Researcher: An asparagine in a loop of Arabidopsis vacuolar sorting protein 39 (VPS39) lies between two of this antibody's heavy-chain loops.

The target sequence is: PARIDAVESYGSKLFAGCYDGSLRIYSPPESSASDPSELHQETYVLEKTVAGFSKKPIVAMEVLASRELLLSLSESIAFHGLPNLETVAVITKAKGANAYSWDDRRGFLCFSRQKRVCVFKHDGGGGFVEVRDYGVPDTVKSISWCGENICLGIKKEYVILNTANGTLSEVFPSGRVAPPLVISLPSGELILGKENIGVFVDQNGKLLQTERICWSEAPTSIVIQNPYAIALLPRRVEVRLLRSPYPLIQTIVLQNIRRLVKSNNAV

The starting antibody Fv is: VH: QITLKESGPTLVKPTQTLTLTCTVSGFSLSDYYVHWIRQPPGKALEWLGVIFNGGSTKYNAAFMSRLTITKDNSKNQVVLTMNNMDPVDTATYYCARDYYDWGGFYYYFDYWGQGTLVTVSS VL: DIQMTQSPSSLSASVGDRVTITCKASQDIDNYVAWYQQKPGKAPKLLIYDASNLQTGVPDRFSGSGYGTDFTFTISSLQPEDIATYFCQQYDDLPLTFGQGTKLEIK

Here is the predicted structure of the unmutated complex.
């Protein structure tokens, strides 16, 4: 029983990144998933364990299906080919990175490390080229692309980093209980966390709408799976519809689960 | 018109449990955070805790072992419960509404109740 | 915990006088300071937020300034109805903390 820190799906399979650095691959039970009358069996079966996938805990993963790549964050940021998991690239400068954001449309990676934000570009052949490196005034807590710029949660505020010139524009303060949380919408706009409230802003950090999405507690992670927003709370998962008035669709009570905060899990 | 009003006993004996009710009007508890703050005689105000609009709470660590804040949105009531009262807990107790705008909540208070004095003595 | 040290603790002034009250934070709190007025027997009333912004409906004789650790609250021309206790509050970090108050009296 390995502690799972990151989860991602690829086709019918689930990838689980573990605290011990192993990658575990789960598949649906044979022939039972296609019959609605047999939906009582929901447990995926462990198909394979890749021991030593990473020397450090795998804290985040993302399947880049259009590129047949698995992005993982552990000691550094690494890219592996799918389905065979051969190493394609390791971003050496990302050693010690705590957060990243991938812009699939442009093939751009940004990540934060200490007081730096770095941008790399995928060249299409499996290589990555450094584009730019920016200094920021404090450790980045949350990071996301917003258009061609980067939204950062730093200390107790949200800022937008202009990638053309490296300047920071203030958006507004974050919460006092929960750390900053920046979530990108498929439209390219953002949800910025402020305690238990998600505020919608455009790519320039301007208010998109006055209505906000409200959770029962401050989430530690939010995943957008259109048309749903899926929030990990201290003791449960809440699923809300991403349409006003953002009604609660489902609550899943979680026990003894502490490390699903960066999962792109489809619930 | 936005109002908050504290109600409950004005005299409590040491070791007893204090229960105070804040009744609100002019806004919905499902939309706002509500805080409890107290002021011992001749001393600075002390923040006790907050209940979020979603129902979760955050307490001042100095009081968290004996403090509970709950609410009932349909009754427009926020309830403070404080166990094991001591004479040093003698204070005027206030409830207050967290300021809110499009950017969320800001942890300063645009409306306060008038306060209720609670005396703890044998 | 962030301590807010307010001075003076009491103040006497004449109608028309300029009155100044200060708060000093034990650490840098940017501009996350609010100022309140509390008249005897009444609920506190918010006057100033973010160190210098006037709350809606508050007369413009009230003002605030400061950034970092040192904050000033000013009444430009004292009126008889300004008899009250005034106090600051920081909201940079939890727990929220308050100055001990300044009791303002008319000579």
């Amino acid at each position: 029983p390995a502690r799972i820190d990151a989860v991602e799906s690829y086709g019918s399979k689930l990838f689980a990144g573990c605290y011990d650095g192993s990658l575990r691959i789960y598949s649906p039970p044979e022939s039972s998933a296609s019959d609605p009358s047999e939906l009582h069996q929901e447990t995926y079966v462990l198909e394979k364990t890749v021991a030593g996938f990473s020397k450090k805990p795998i804290v985040a993963m993302e399947v880049l299906a259009s590129r047949e790549l698995l992005l993982s964050l552990s000691e550094s940021i690494a890219f592996h080919g799918l389905p065979n998991l051969e190493t394609v690239a390791v971003i050496t400068k990302a050693k010690g990175a705590n957060a990243y954001s991938w812009d699939d449309r442009r093939g751009f990676l940004c990540f934060s490390r200490q007081k730096r934000v770095c941008v790399f570009k995928h060249d299409g052949g499996g290589g990555f080229v450094e584009v730019r490196d920016y200094g920021v005034p404090d450790t980045v807590k949350s990071i996301s692309w917003c258009g061609e710029n980067i939204c950062l949660g730093i200390k107790k505020e949200y800022v937008i980093l202009n990638t053309a010139n490296g300047t920071l524009s203030e958006v507004f303060p974050s919460g006092r209980v929960a750390p900053p949380l920046v979530i990108s919408l498929p439209s390219g706009e953002l949800i910025l966390g402020k305690e238990n409230i998600g505020v919608f802003v455009d790519q320039n950090g301007k208010l998109l709408q006055t209505e906000r999405i409200c959770w029962s507690e401050a989430p530690t992670s939010i995943v957008i799976q259109n048309p749903y927003a899926i929030a990990l709370l201290p003791r449960r998962v809440e699923v809300r519809l991403l349409r006003s008035p953002y009604p609660l669709i489902q609550t899943i009570v979680l026990q003894n689960i502490r490390r699903l905060v960066k999962s792109n899990n489809a619930v | 018109q936005i109002t908050l009003k504290e109600s409950g006993p004005t005299l409590v004996k040491p070791t007893q449990t204090l229960t105070l009710t804040c009744t609100v009007s002019g806004f919905s508890l499902s939309d706002y955070y509500v805080h409890w703050i107290r002021q011992p005689p001749g001393k600075a105000l002390e923040w006790l805790g907050v209940i979020f609009n979603g129902g979760s709470t955050k307490y001042n660590a100095a009081f968290m072992s004996r403090l509970t804040i709950t609410k009932d949105n349909s009754k427009n009531q926020v309830v403070l419960t404080m166990n094991n009262m001591d004479p040093v807990d003698t204070a005027t107790y206030y409830c207050a509404r967290d300021y809110y705008d499009w950017g969320g909540f800001y942890y300063y208070f645009d409306y306060w109740g008038q306060g209720t004095l609670v005396t703890v003595s044998s | 915990d962030i301590q807010m040290t307010q001075s003076p603790s009491s103040l006497s002034a004449s109608v028309g006088d300029r009155v100044t009250i200060t708060c000093k934070a034990s650490q840098d709190i940017d501009n996350y300071v609010a100022w309140y007025q509390q008249k005897p027997g009444k609920a506190p009333k918010l006057l100033i937020y973010d160190a210098s912004n006037l709350q809606t409906g508050v007369p413009d004789r009230f003002s605030g300034s400061g950034y970092g650790t040192d904050f000033t609250f000013t009444i430009s021309s004292l009126q008889p109805e300004d008899i009250a206790t005034y106090f600051c509050q920081q909201y940079d970090d939890l727990p929220l903390t308050f100055g001990q108050g300044t009791k303002l009296e008319i000579k």

How do they meet?

Modeller: All structures and binding effects here are computed, not measured. Numbering runs sequentially along each chain, without an antibody scheme. That asparagine, target Asn196, hydrogen bonds to heavy Tyr33 and Asn53. The third heavy loop reaches target Lys194, Glu195 and Arg212, while the light chain meets target Lys156, Pro173 and Arg176.

Researcher: Call the best design so far the parent sequence. Would leucine in place of heavy Phe52 bind less well than the parent?

Modeller: Yes, less well, by prediction. Phe52, in the second heavy loop, only grazes target Val177 and Asn196. Leucine is smaller and may reach even less, but it yields no reliable pose to inspect.

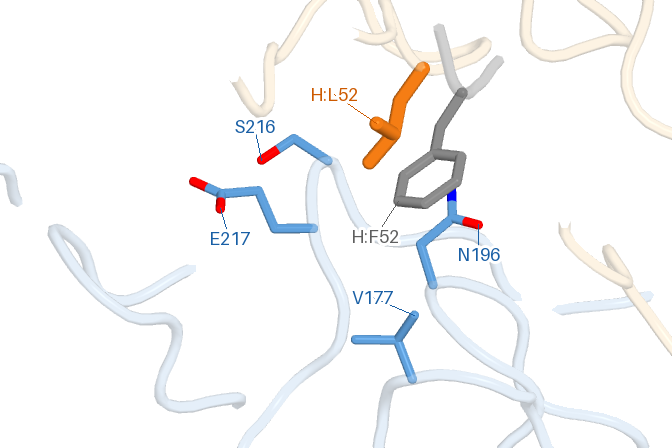
Leucine (orange) in place of heavy Phe52 (gray), with target Val177, Asn196, Ser216 and Glu217 in blue. These views use one predicted model apiece and draw its polar contacts as dashes; some don't hold up in repeat predictions, and the text doesn't count them.

Researcher: Does glutamine in place of heavy Phe52 make a weaker or stronger partner?

Modeller: Weaker, the prediction suggests. Glutamine could in principle hydrogen bond to target Asn196, but no dependable arrangement emerges to support that.

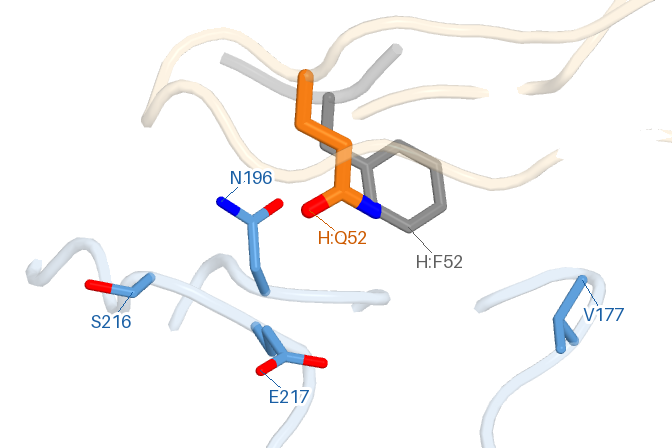
Glutamine in place of heavy Phe52, with target Val177, Asn196, Ser216 and Glu217.

Researcher: Does tyrosine in place of heavy Phe52 leave the target bound more firmly?

Modeller: No, less firmly, as modelled. The complex is uncertain, but keeping the ring and adding a hydroxyl apparently does not suit this spot.

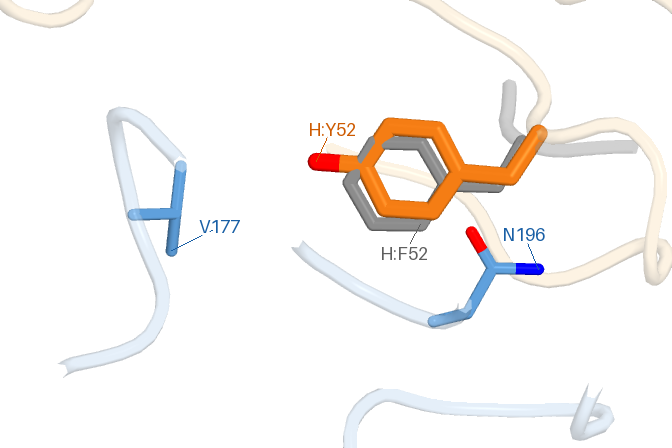
Tyrosine in place of heavy Phe52, with target Val177 and Asn196.

Researcher: Would tryptophan in place of heavy Phe52 bind less well than the parent sequence?

Modeller: No, it is predicted to bind better, and it carries forward. Where phenylalanine made glancing contact, tryptophan rests against target Val177, Glu195, Asn196, Glu217 and Ala218. Its double ring probably covers a surface the smaller side chains cannot span. The gain comes although light Asp92 loses its salt bridge to target Lys156 and light Asp30 nears the like-charged target Glu157.

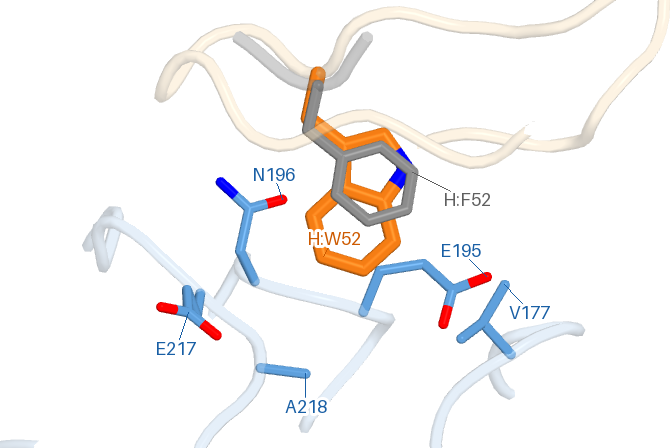
Tryptophan in place of heavy Phe52, with target Val177, Glu195, Asn196, Glu217 and Ala218.

Researcher: Against this new parent, is tryptophan in place of heavy Tyr107 weaker or stronger?

Modeller: Far weaker, by prediction. Tyr107, in the third heavy loop, lies against target Arg176 and Glu195 and hydrogen bonds to the latter. Tryptophan is bulkier and lacks the hydroxyl, either of which may matter, though its placement is unresolved.

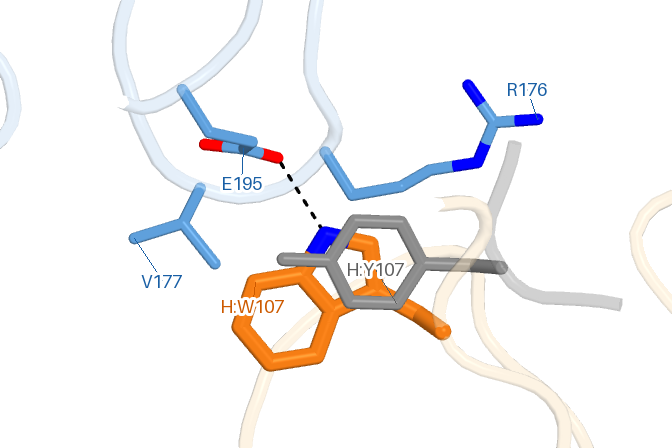
Tryptophan in place of heavy Tyr107, with target Arg176, Val177 and Glu195.

Researcher: I'm curious whether alanine in place of heavy Gly104 holds the target more firmly.

Modeller: No, the computed hold is much looser. This third-loop glycine skims target Lys194, Val199 and Arg212. A methyl group might crowd them or restrict the backbone's turn, but there is no trustworthy structure to decide.

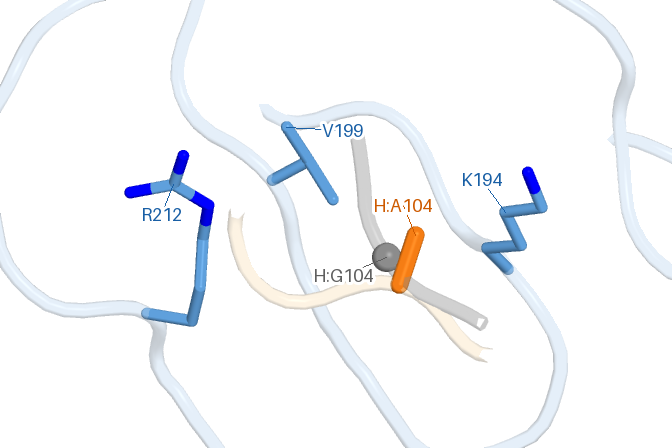
Alanine in place of heavy Gly104, with target Lys194, Val199 and Arg212.

Researcher: This round combines leucine in place of heavy Trp52, alanine in place of heavy Asn53 and tyrosine in place of light Leu94. Would it bind less well?

Modeller: Yes, far less well, as predicted by the model. It removes the broad tryptophan ring and the side chain bonding to target Asn196, while enlarging a third light-loop residue that brushed target Val177. The new contacts are unclear, and no single substitution can be blamed.

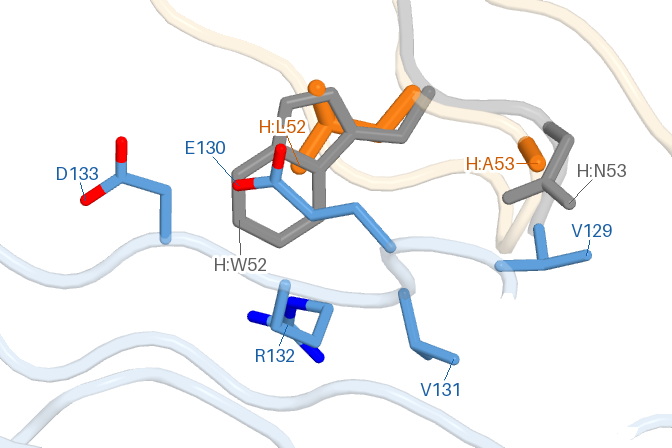
Leucine and alanine in place of heavy Trp52 and Asn53, with the old binder overlaid on the new pose beside target Val129 through Asp133.

Researcher: Do lysine in place of heavy Tyr33 and glutamine in place of heavy Trp102 make a weaker or stronger partner?

Modeller: Much weaker, the prediction indicates. In the first heavy loop, Tyr33 leaned on target Glu195 and bonded to Asn196. In the third, Trp102 covered target Phe172 and Leu207, with a backbone hydrogen bond to Arg212. Flexible polar side chains probably replace that aromatic packing poorly, but the variant has no settled pose and the effects cannot be separated.

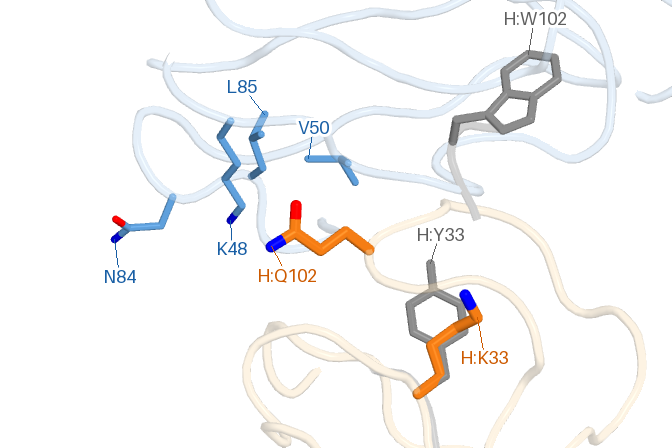
Lysine and glutamine in place of heavy Tyr33 and Trp102, with the old binder overlaid on the new pose beside target Lys48, Val50, Asn84 and Leu85.

Researcher: With threonine in place of heavy Asn53 and tryptophan in place of light Tyr32, is the target bound more firmly?

Modeller: Yes, more firmly in the model, so both join the parent sequence. Threonine keeps the hydrogen bond to target Asn196. In the first light loop, tyrosine lay against target Pro173 and Arg176, whereas tryptophan retains only Pro173. Light Leu94 also settles onto target Val177. That added nonpolar contact may help, but neither substitution can take the credit alone.

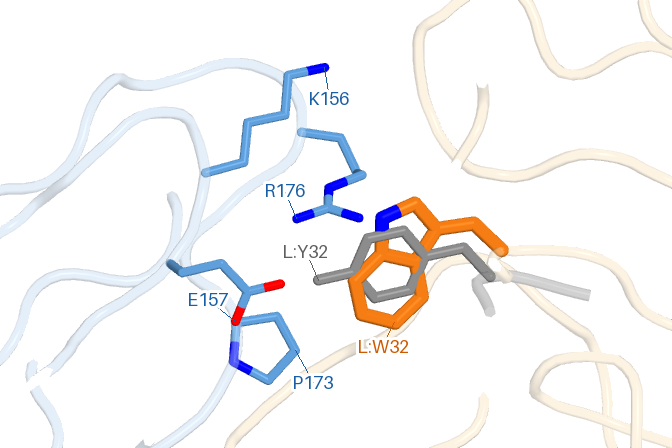
Tryptophan in place of light Tyr32, with target Lys156, Glu157, Pro173 and Arg176.

Researcher: Would valine in place of heavy Phe105 bind less well than that parent?

Modeller: No, it is expected to bind about as well, and the parent stays. This third-loop position trades packing against target Ile197 for a backbone hydrogen bond to target Lys194. Light Asp30 gains a salt bridge to target Lys155, while heavy Lys58 leaves target Val177. These changes may cancel.

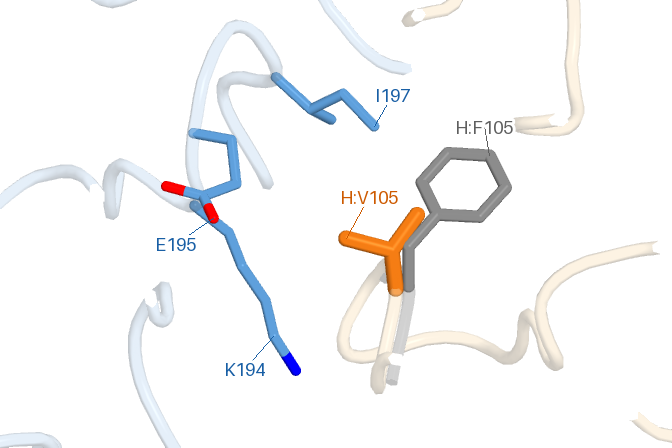
Valine in place of heavy Phe105, with target Lys194, Glu195 and Ile197.

Researcher: Is the variant with asparagine in place of heavy Gly54 weaker or stronger?

Modeller: Far weaker, as computed. This second-loop glycine sits just within reach of target Asn196, Cys214, Trp215 and Ser216. There may be no room for a side chain, although the variant cannot be placed with confidence.

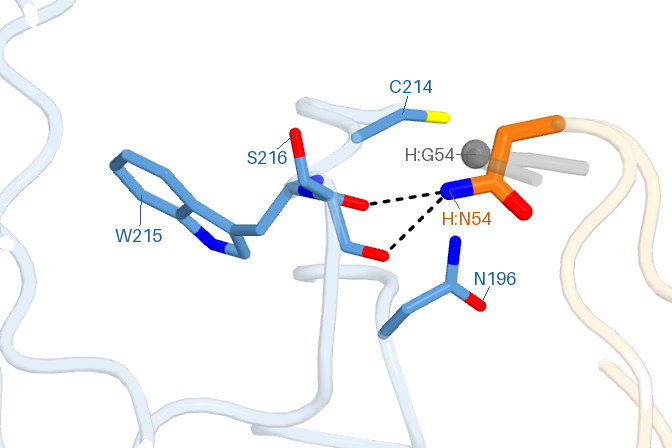
Asparagine in place of heavy Gly54, with target Asn196, Cys214, Trp215 and Ser216.

Researcher: I wonder whether alanine in place of heavy Phe105 leaves the target held more firmly.

Modeller: Yes, more firmly by prediction, and it is kept. The ring's contact with target Ile197 gives way to alanine nestling against target Lys194, and the backbone hydrogen bond to that lysine shifts from heavy Gly103 to Gly104. A very small side chain may let the loop seat better than either phenylalanine or branched valine does.

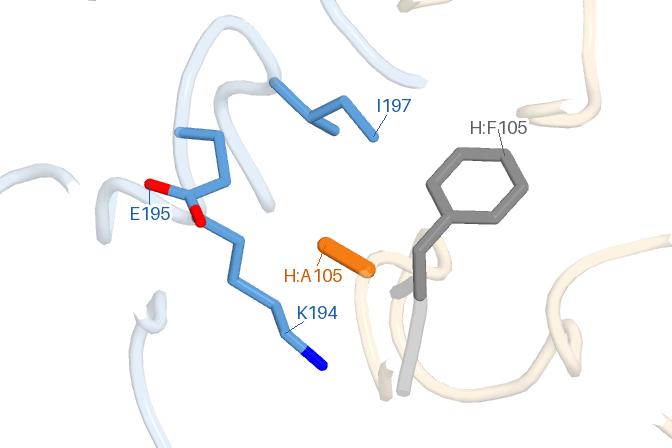
Alanine in place of heavy Phe105, with target Lys194, Glu195 and Ile197.

Researcher: Would a round with leucine in place of heavy Trp52, tyrosine in place of heavy Thr53 and lysine in place of light Trp32 weaken binding?

Modeller: Yes, predicted binding falls sharply. In the parent, heavy Trp52 covers target Val177, Glu195, Asn196 and Ala218, heavy Thr53 bonds to target Asn196, and light Trp32 now meets target Glu157 as well as Pro173. Losing both large rings is plausibly costly, but no credible complex emerges and the individual effects are unknown.

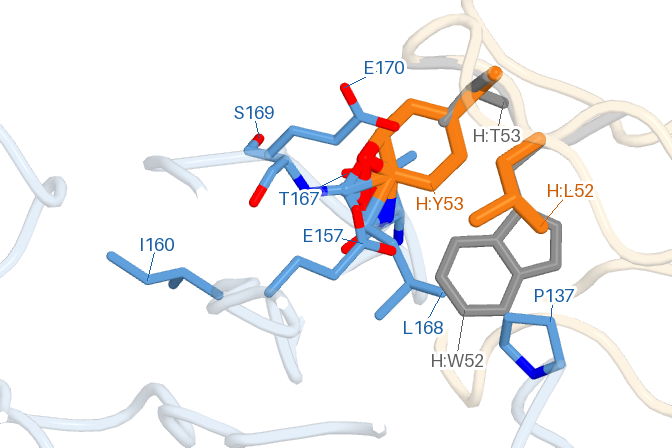
Leucine and tyrosine in place of heavy Trp52 and Thr53, with the old binder overlaid on the new pose beside target Pro137, Glu157, Ile160 and Thr167 through Glu170.

Researcher: Do isoleucine in place of heavy Thr53 and glutamine in place of heavy Tyr100 give a weaker or stronger partner?

Modeller: Much weaker, the model suggests. Isoleucine has no hydroxyl, loses the bond to target Asn196 and merely brushes target Arg212 and Cys214. In the third heavy loop, tyrosine grazed target Thr210 and Arg212, and glutamine grazes only Arg212. Elsewhere, heavy Tyr33 leaves target Ile197, the backbone bonds to target Lys194 rearrange, and light Asp30 shifts from target Glu157 to Lys155. The lost Asn196 bond is a plausible cause, though not an isolated one.

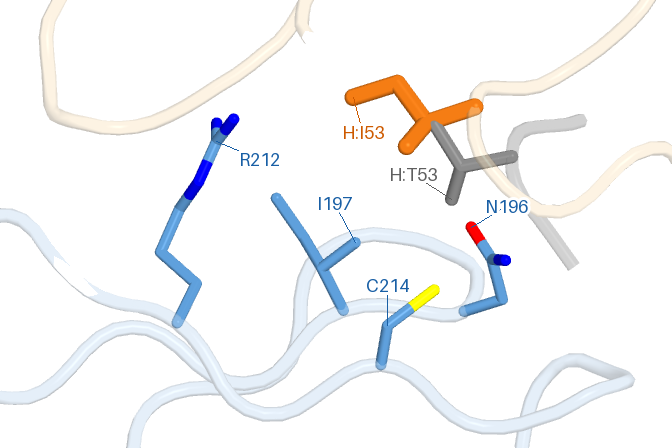
Isoleucine in place of heavy Thr53, with target Asn196, Ile197, Arg212 and Cys214.

Researcher: Which design is best overall?

Modeller: The one carrying heavy Trp52, Thr53 and Ala105 with light Trp32. It is predicted to bind far better than the start, with moderate confidence in its interface.

Its sequence is: VH: QITLKESGPTLVKPTQTLTLTCTVSGFSLSDYYVHWIRQPPGKALEWLGVIWTGGSTKYNAAFMSRLTITKDNSKNQVVLTMNNMDPVDTATYYCARDYYDWGGAYYYFDYWGQGTLVTVSS VL: DIQMTQSPSSLSASVGDRVTITCKASQDIDNWVAWYQQKPGKAPKLLIYDASNLQTGVPDRFSGSGYGTDFTFTISSLQPEDIATYFCQQYDDLPLTFGQGTKLEIK

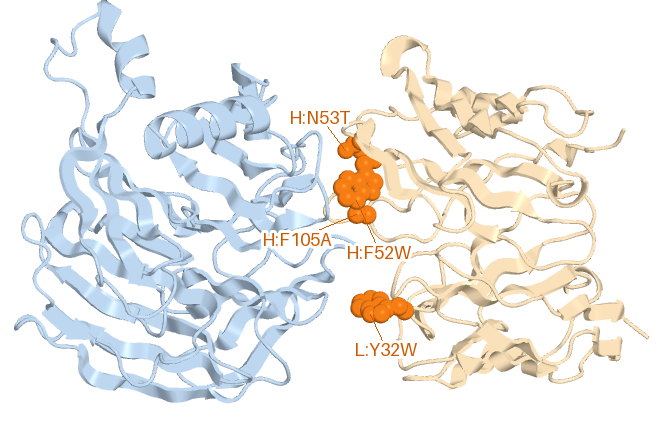
The whole final complex, with the target pale blue, the binder pale orange and side chains that differ from the start as orange spheres.

Researcher: What does this target want from a binder?

Modeller: The predictions favor aromatic packing and hydrogen bonds around target Glu195 and Asn196: tryptophan at heavy 52, tyrosines at heavy 33 and 107, and a small hydrogen-bonding side chain at heavy 53. Beside target Lys194, they favor glycine at heavy 104 and alanine at heavy 105. Tryptophans at heavy 102 and light 32 cover target Leu207 and Pro173, though the evidence there, as at heavy 33 and 53, comes only from combined substitutions. The predictions argue against smaller side chains at heavy 52, tryptophan at heavy 107, and adding bulk at heavy Gly54 or Gly104.